Design review: a minibinder against tetrahydromethanopterin S-methyltransferase

Target, from Methanosarcinaceae: MGWPVISGDYIVGDPKSPVAVVTLASDYQSLNLKNYAICGTCFTENFGIEKVIVNVLSNPRISCLVVCGQESDHFAGQSLLALAENGVSAFGGSKRIIGSEGVIPYLDDIPATAISRFLREIEVIDLVGTTDPAVIQQAIDSCSRKERGEAPELSMPEINEHSWKKYEPEVKKNIMSKIKKG

Starting binder: MISKEEFEEIVEKEIDEIFDAYDEFYEANKKNHYSREVADELFLDDLRKLEEFVEKYIEEEKKQ

This is the structural model for those sequences.
Amino acid sequence: MGWPVISGDYIVGDPKSPVAVVTLASDYQSLNLKNYAICGTCFTENFGIEKVIVNVLSNPRISCLVVCGQESDHFAGQSLLALAENGVSAFGGSKRIIGSEGVIPYLDDIPATAISRFLREIEVIDLVGTTDPAVIQQAIDSCSRKERGEAPELSMPEINEHSWKKYEPEVKKNIMSKIKKG
Amino acid sequence: MISKEEFEEIVEKEIDEIFDAYDEFYEANKKNHYSREVADELFLDDLRKLEEFVEKYIEEEKKQ
Repeated sequence: MGWPVISGDYIVGDPKSPVAVVTLASDYQSLNLKNYAICGTCFTENFGIEKVIVNVLSNPRISCLVVCGQESDHFAGQSLLALAENGVSAFGGSKRIIGSEGVIPYLDDIPATAISRFLREIEVIDLVGTTDPAVIQQAIDSCSRKERGEAPELSMPEINEHSWKKYEPEVKKNIMSKIKKG
Repeated sequence: MISKEEFEEIVEKEIDEIFDAYDEFYEANKKNHYSREVADELFLDDLRKLEEFVEKYIEEEKKQ
């Protein structure tokens, strides 16, 4: 039974650490960070975020997610922060991140219960745009001292990939409405 | 400057083409260990560029 569950662009530190780190578009190896469970990139406002959620939740010791580094071209950092602040809308049977500036900010590859667990169990720390290792490390160390209040759920969320074709009507509607209002 | 109706037709066709290209790429590669992330980034780049194209048209229309 291995952790992390989903492969990606990351490095494992101390799996017993309560802190996960997302460096967005920045190279985490050059930051020389310590005392984290997992540290990796996240480029997209959909699948990238879904992978983060699954890997974070599959380690029950993790309670804190530090989001740092250079923002991705697709607003993955902004979308993670919006998720933590607002959750998702269930409009039209899709789980759209409320307040995301991404084009396709849907978390439909993971179950709604995984998103609810993430929002309930994980504190998200906003350091989007921060590349100073000392500032990031201070946030990691601060999160490491916090006690988890409630026992985490032990179930492991599944990820079921699908094509984005189903989003075409809504994306088309949103873009076309901008032209008509313009 | 082209009319709003003509612009709408162009944009709608571009959206259709972008989604069709992505769906073809996804179907062709889901069985071949190819990174989903690379395909997603290329697709999102196309959609982002289209949104910028729409924004530029709207800004130019306001100058009329």

The binder's two helices meet a target helix bearing Val171, Ile175, Met176 and Ile179 among several lysines, along with target loops carrying Phe47, His74, Ile104 and Trp164. All structures and binding effects here are computed, and none has been measured. Each variant is made from the parent sequence, meaning the best design so far.

1. Leu44 to Gln and Glu51 to Trp. Binder Leu44 rests against target Thr44, Glu45, His74, Ile104 and Trp164, while Glu51 touches target Val103 and Ile175 and pairs with Lys178. With these edits in place, the binder is predicted to roughly match the parent sequence, which is retained. Gln44 hydrogen-bonds to target Asn46, and Trp51 lies against the same neighbors as the glutamate. These contacts may offset the lost packing and salt bridge.

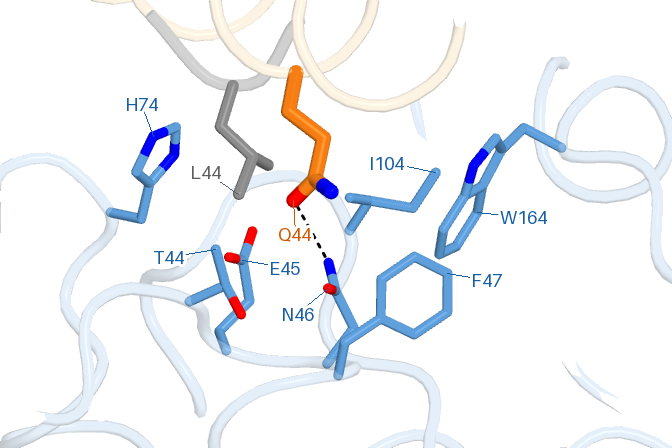
Leu44 to Gln, with the old side chain gray, the new one orange, and target residues including Asn46, Ile104 and Trp164 blue. Throughout, dashed lines are the polar contacts of just the one model drawn; the text follows the consensus of the predictions, so the two can differ.

2. Phe19 to Met and Arg36 to Asn. Binder Phe19 sits among target Trp164, Lys165, Tyr167, Glu168 and Val171. Arg36 touches target Phe47 and forms salt bridges with Asp109 and Glu161. The edits leave a far weaker predicted binder that cannot be placed reliably on the target. Losing the aromatic ring, the charge pairs or both could be responsible.

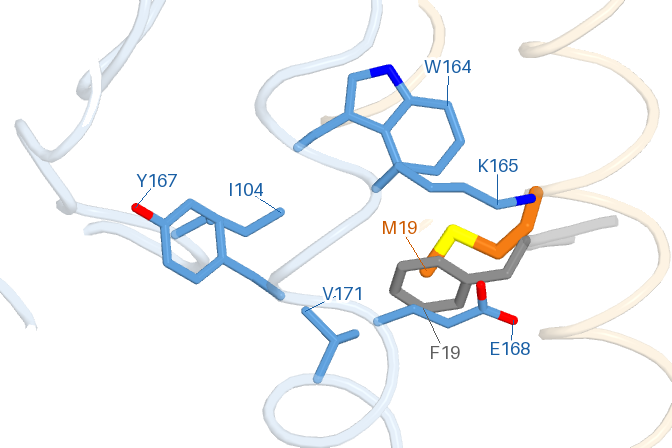
Phe19 to Met, near target Trp164, Tyr167 and Val171.

3. Tyr26 to Leu and Glu51 to Leu. Binder Tyr26 lies against target His162 and Ser163, and Glu51 pairs with target Lys178. When both edits enter the parent sequence, predicted binding holds about steady, and neither is kept. Leu26 only grazes the target loop, while Leu51 contacts target Ile175 and Lys178. Nonpolar contact can apparently stand in for the salt bridge in this variant.

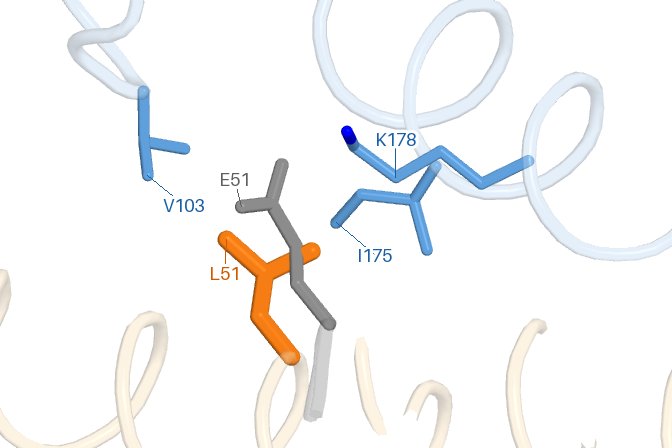
Glu51 to Leu, near target Val103, Ile175 and Lys178.

4. Glu8 to Ala and Asp45 to Glu. Binder Glu8 touches target Met176, Ile179 and Lys180, and Asp45 hydrogen-bonds to target His74. With these edits, the modelled binder performs about as well as the parent sequence, which stays. Ala8 reaches only target Ile179, and Glu45 just brushes His74, suggesting that neither original side chain is essential.

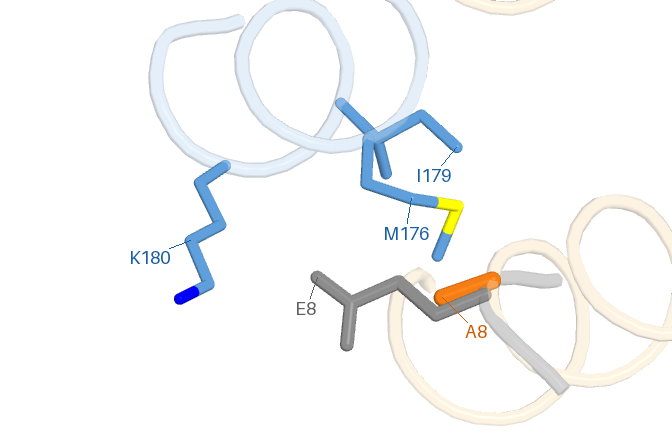
Glu8 to Ala, near target Met176, Ile179 and Lys180.

5. Val11 to Asn, Tyr22 to Arg and Arg48 to Gln. Binder Val11 contacts target Met176 and Ile179, Tyr22 leans on target Trp164, and Arg48 skims target Asp73. The edits leave a much weaker binder in the prediction, with no dependable binding arrangement. Putting polar groups against nonpolar surfaces is a plausible cause, though no edit is isolated.

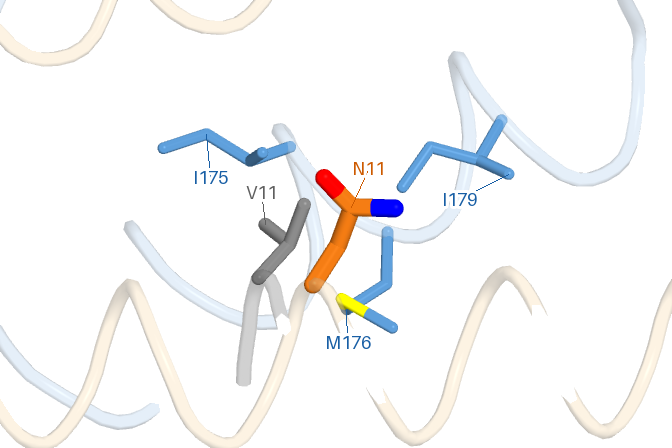
Val11 to Asn, overlaid on the parent's pose near target Ile175, Met176 and Ile179.

6. Arg36 to Ile and Leu47 to Val. Binder Arg36 pairs with target Asp109 and Glu161, and Leu47 covers target Val103 and Ile104. When these edits are introduced, predicted binding declines sharply, and the binder's position becomes uncertain. A second setback involving Arg36 suggests that it matters in this parent, but shortening Leu47 could also contribute.

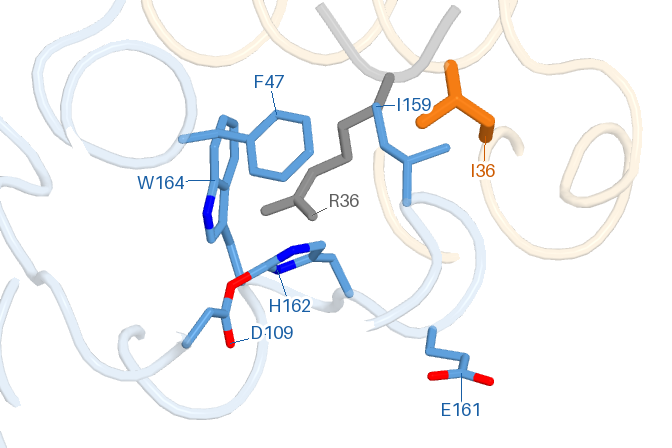
Arg36 to Ile, near target Phe47, Asp109 and Glu161.

7. Glu12 to Arg and Lys31 to Gly. Binder Glu12 touches target Met176 and pairs with Lys172, while Lys31, in the binder's loop, has no consistent contact. With both edits, the binder is predicted to outperform the parent sequence and replaces it. Arg12 keeps both neighbors without the salt bridge, and Gly31 hardly reaches target Glu161. Binder Tyr22 gains a hydrogen bond to target Trp164, and Tyr26 now meets target Glu161. Glycine may let the loop settle differently, but the edits' effects cannot be separated.

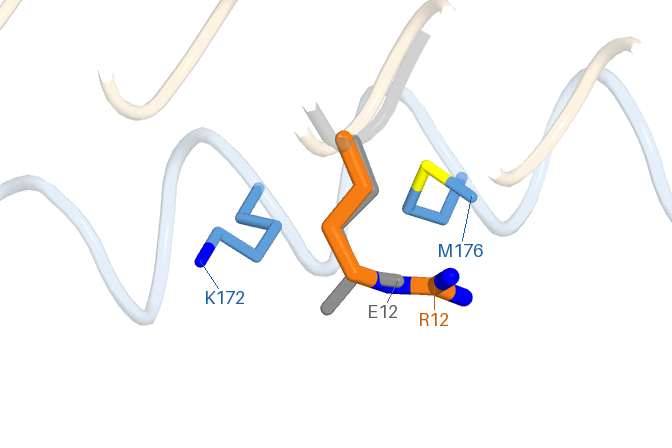
Glu12 to Arg, near target Lys172 and Met176.

8. Tyr22 to His. Binder Tyr22 touches target Ser163 and hydrogen-bonds to Trp164. The edit leaves a stronger predicted binder and is carried forward. His22 contacts both residues without that hydrogen bond. Binder Arg36 gains a hydrogen bond to the target backbone at His162, and binder Phe43 settles against Trp164. The smaller polar ring may fit this target loop better.

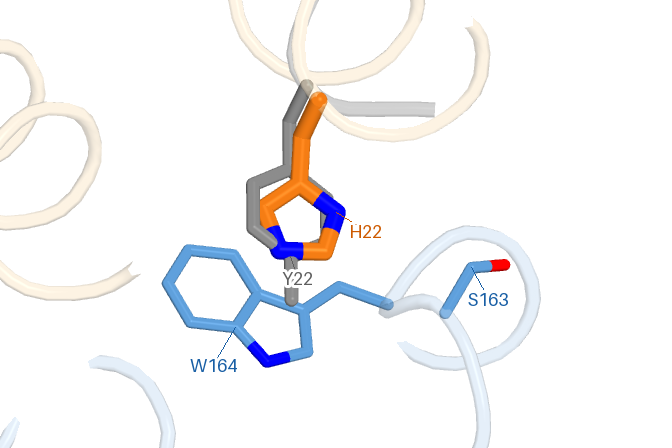
Tyr22 to His, near target Ser163 and Trp164.

9. Asp40 to His and Glu51 to Ile. Binder Asp40 rests on target Trp164, while Glu51 touches target Ile175 and pairs with Lys178. When the pair is introduced, computed binding falls steeply. No trustworthy placement emerges, so there are no contacts to explain the loss or assign it to either edit.

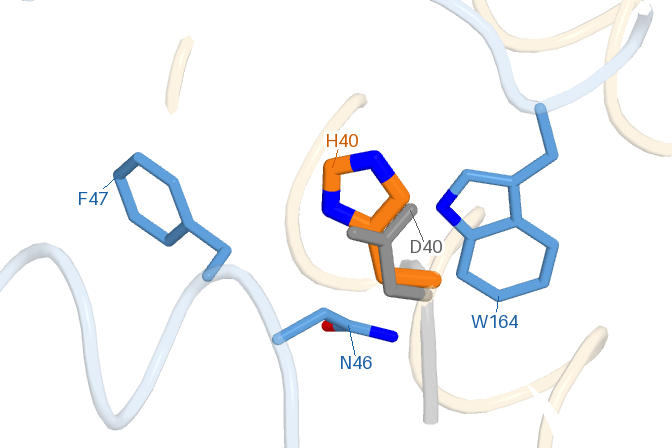
Asp40 to His, overlaid on the parent's pose near target Asn46, Phe47 and Trp164.

10. Val11 to Leu, His22 to Phe and Leu44 to Phe. Binder Val11 meets target Met176 and Ile179, while His22 and Leu44 both touch target Trp164. With these edits, the binder is predicted to underperform the parent sequence by a wide margin. Leu11 adds target Ile175, but Phe22 makes no lasting contact, and Phe44 keeps only target Ile104 and Trp164. Binder Arg36 also loses its salt bridge to Glu161. The bulkier rings may fit poorly around the target loops.

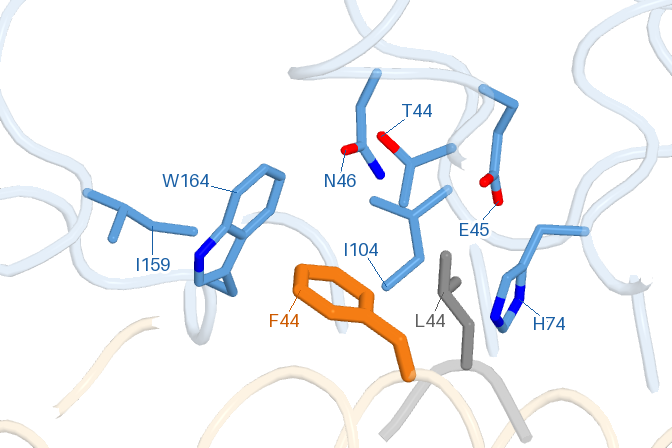
Leu44 to Phe, near target Thr44, His74, Ile104 and Trp164.

11. Glu8 to Trp and Val54 to Trp. Both original binder residues touch target Ile179, and Glu8 also reaches target Met176. The edits leave a binder expected to be far weaker, with no well-defined position on the target. Two large rings may crowd the space around Ile179.

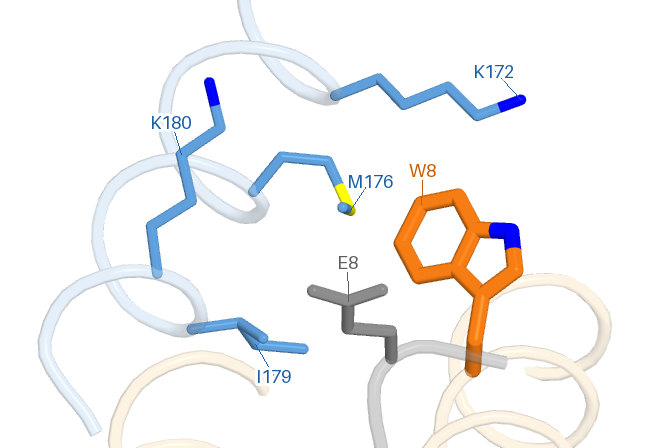
Glu8 to Trp, near target Met176 and Ile179.

12. Phe7 to Glu. Binder Phe7 lies against target Ile179. When this single edit is introduced, predicted binding declines greatly. Glu7 scarcely reaches the isoleucine. A carboxylate probably cannot replace the ring's nonpolar cover, and it may also disturb the binder's own helix packing.

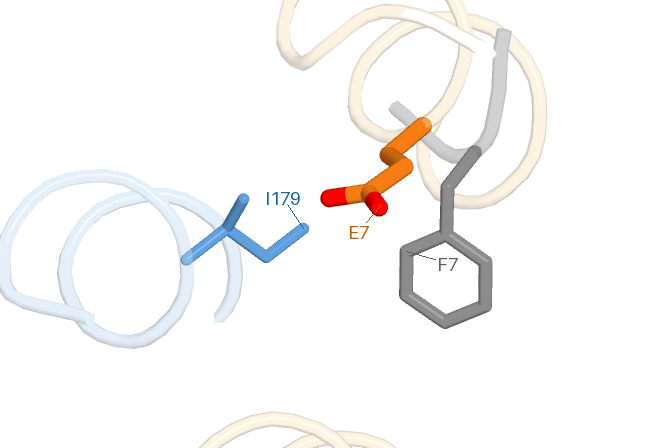
Phe7 to Glu, near target Ile179.

13. Glu8 to Arg, Glu41 to Leu and Phe43 to Lys. Binder Glu8 touches target Met176 and Ile179, Glu41 touches target Phe43, and the binder's own Phe43 meets target Trp164. With these edits, the modelled binder underperforms the parent sequence. Arg8 hydrogen-bonds to the target backbone, Leu41 contacts target Thr44, and Lys43 stays against Trp164, while binder Asp23 loses its hydrogen bond to target Ser163. Partly burying a charge at position 43 may outweigh the gains.

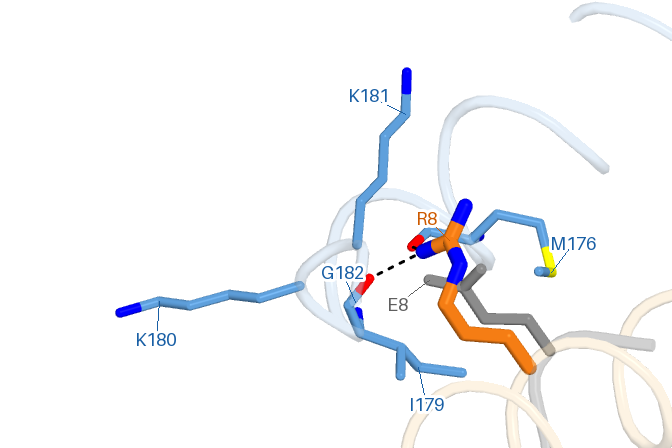
Glu8 to Arg, near target Met176, Ile179 and Lys181.

14. Glu41 to Gln and Asp45 to Phe. Binder Glu41 contacts target Phe43, and Asp45 hydrogen-bonds to target His74 near the like-charged Asp73. The edits leave a weaker predicted binder. Gln41 keeps its contact, Phe45 only skims His74, and binder Arg36 loses its hydrogen bond to target His162. The new ring seems to find little to pack against, and removing the charge repulsion brings no net benefit.

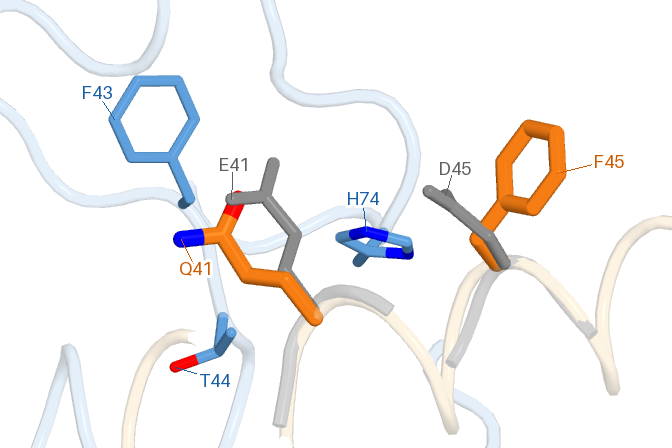
Glu41 to Gln and Asp45 to Phe, near target Phe43, Thr44 and His74.

15. Asp23 to Glu, Asp40 to His and Phe43 to Leu. Binder Asp23 hydrogen-bonds to target Ser163, and binder Asp40 and Phe43 touch target Trp164. When these edits enter the parent sequence, predicted binding improves, and all are kept. Glu23 preserves the hydrogen bond, and Leu43 contacts target Ile104 and Trp164. His40 hydrogen-bonds to target Asn160 and Trp164, and takes over binder Arg36's contacts with target Phe47 and the His162 backbone. Since His40 also appears in variant 9, its value probably depends on context, perhaps on room left by the smaller Leu43.

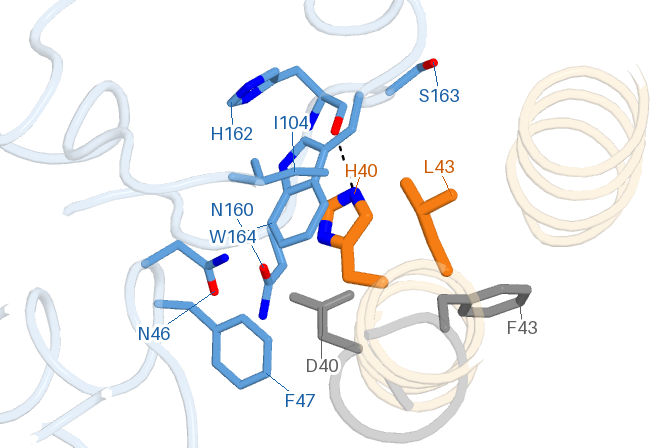
Asp40 to His and Phe43 to Leu, near target Phe47, Ile104, Asn160 and Trp164.

The best design overall is variant 15, which carries Arg12, His22, Glu23, Gly31, His40 and Leu43. It is predicted to bind far better than the start, through a confidently modelled interface.

Final binder: MISKEEFEEIVRKEIDEIFDAHEEFYEANKGNHYSREVAHELLLDDLRKLEEFVEKYIEEEKKQ

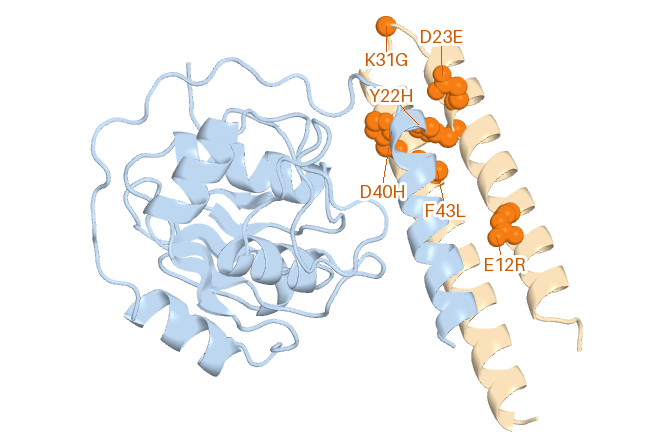
The final complex, with the target pale blue, the binder pale orange and side chains that differ from the start as orange spheres.

The predictions favor nonpolar cover along the target helix, supplied by binder Phe7, Val11, Ile15, Phe19, Leu47 and Val54, although only Phe7 is tested alone. Around target Trp164, they favor histidine at binder position 22, and His40 in combination with Leu43 and Glu23. Binder Asp16, Asp20 and Glu51 pair with target lysines, though positions 8, 45 and 51 tolerate some substitutions. The predictions argue against glutamate at binder position 7. Less certainly, because the edits come in groups, they also disfavor paired tryptophans at 8 and 54, phenylalanine at 22, 44 or 45, lysine at 43, and removing Arg36 while position 40 is still aspartate.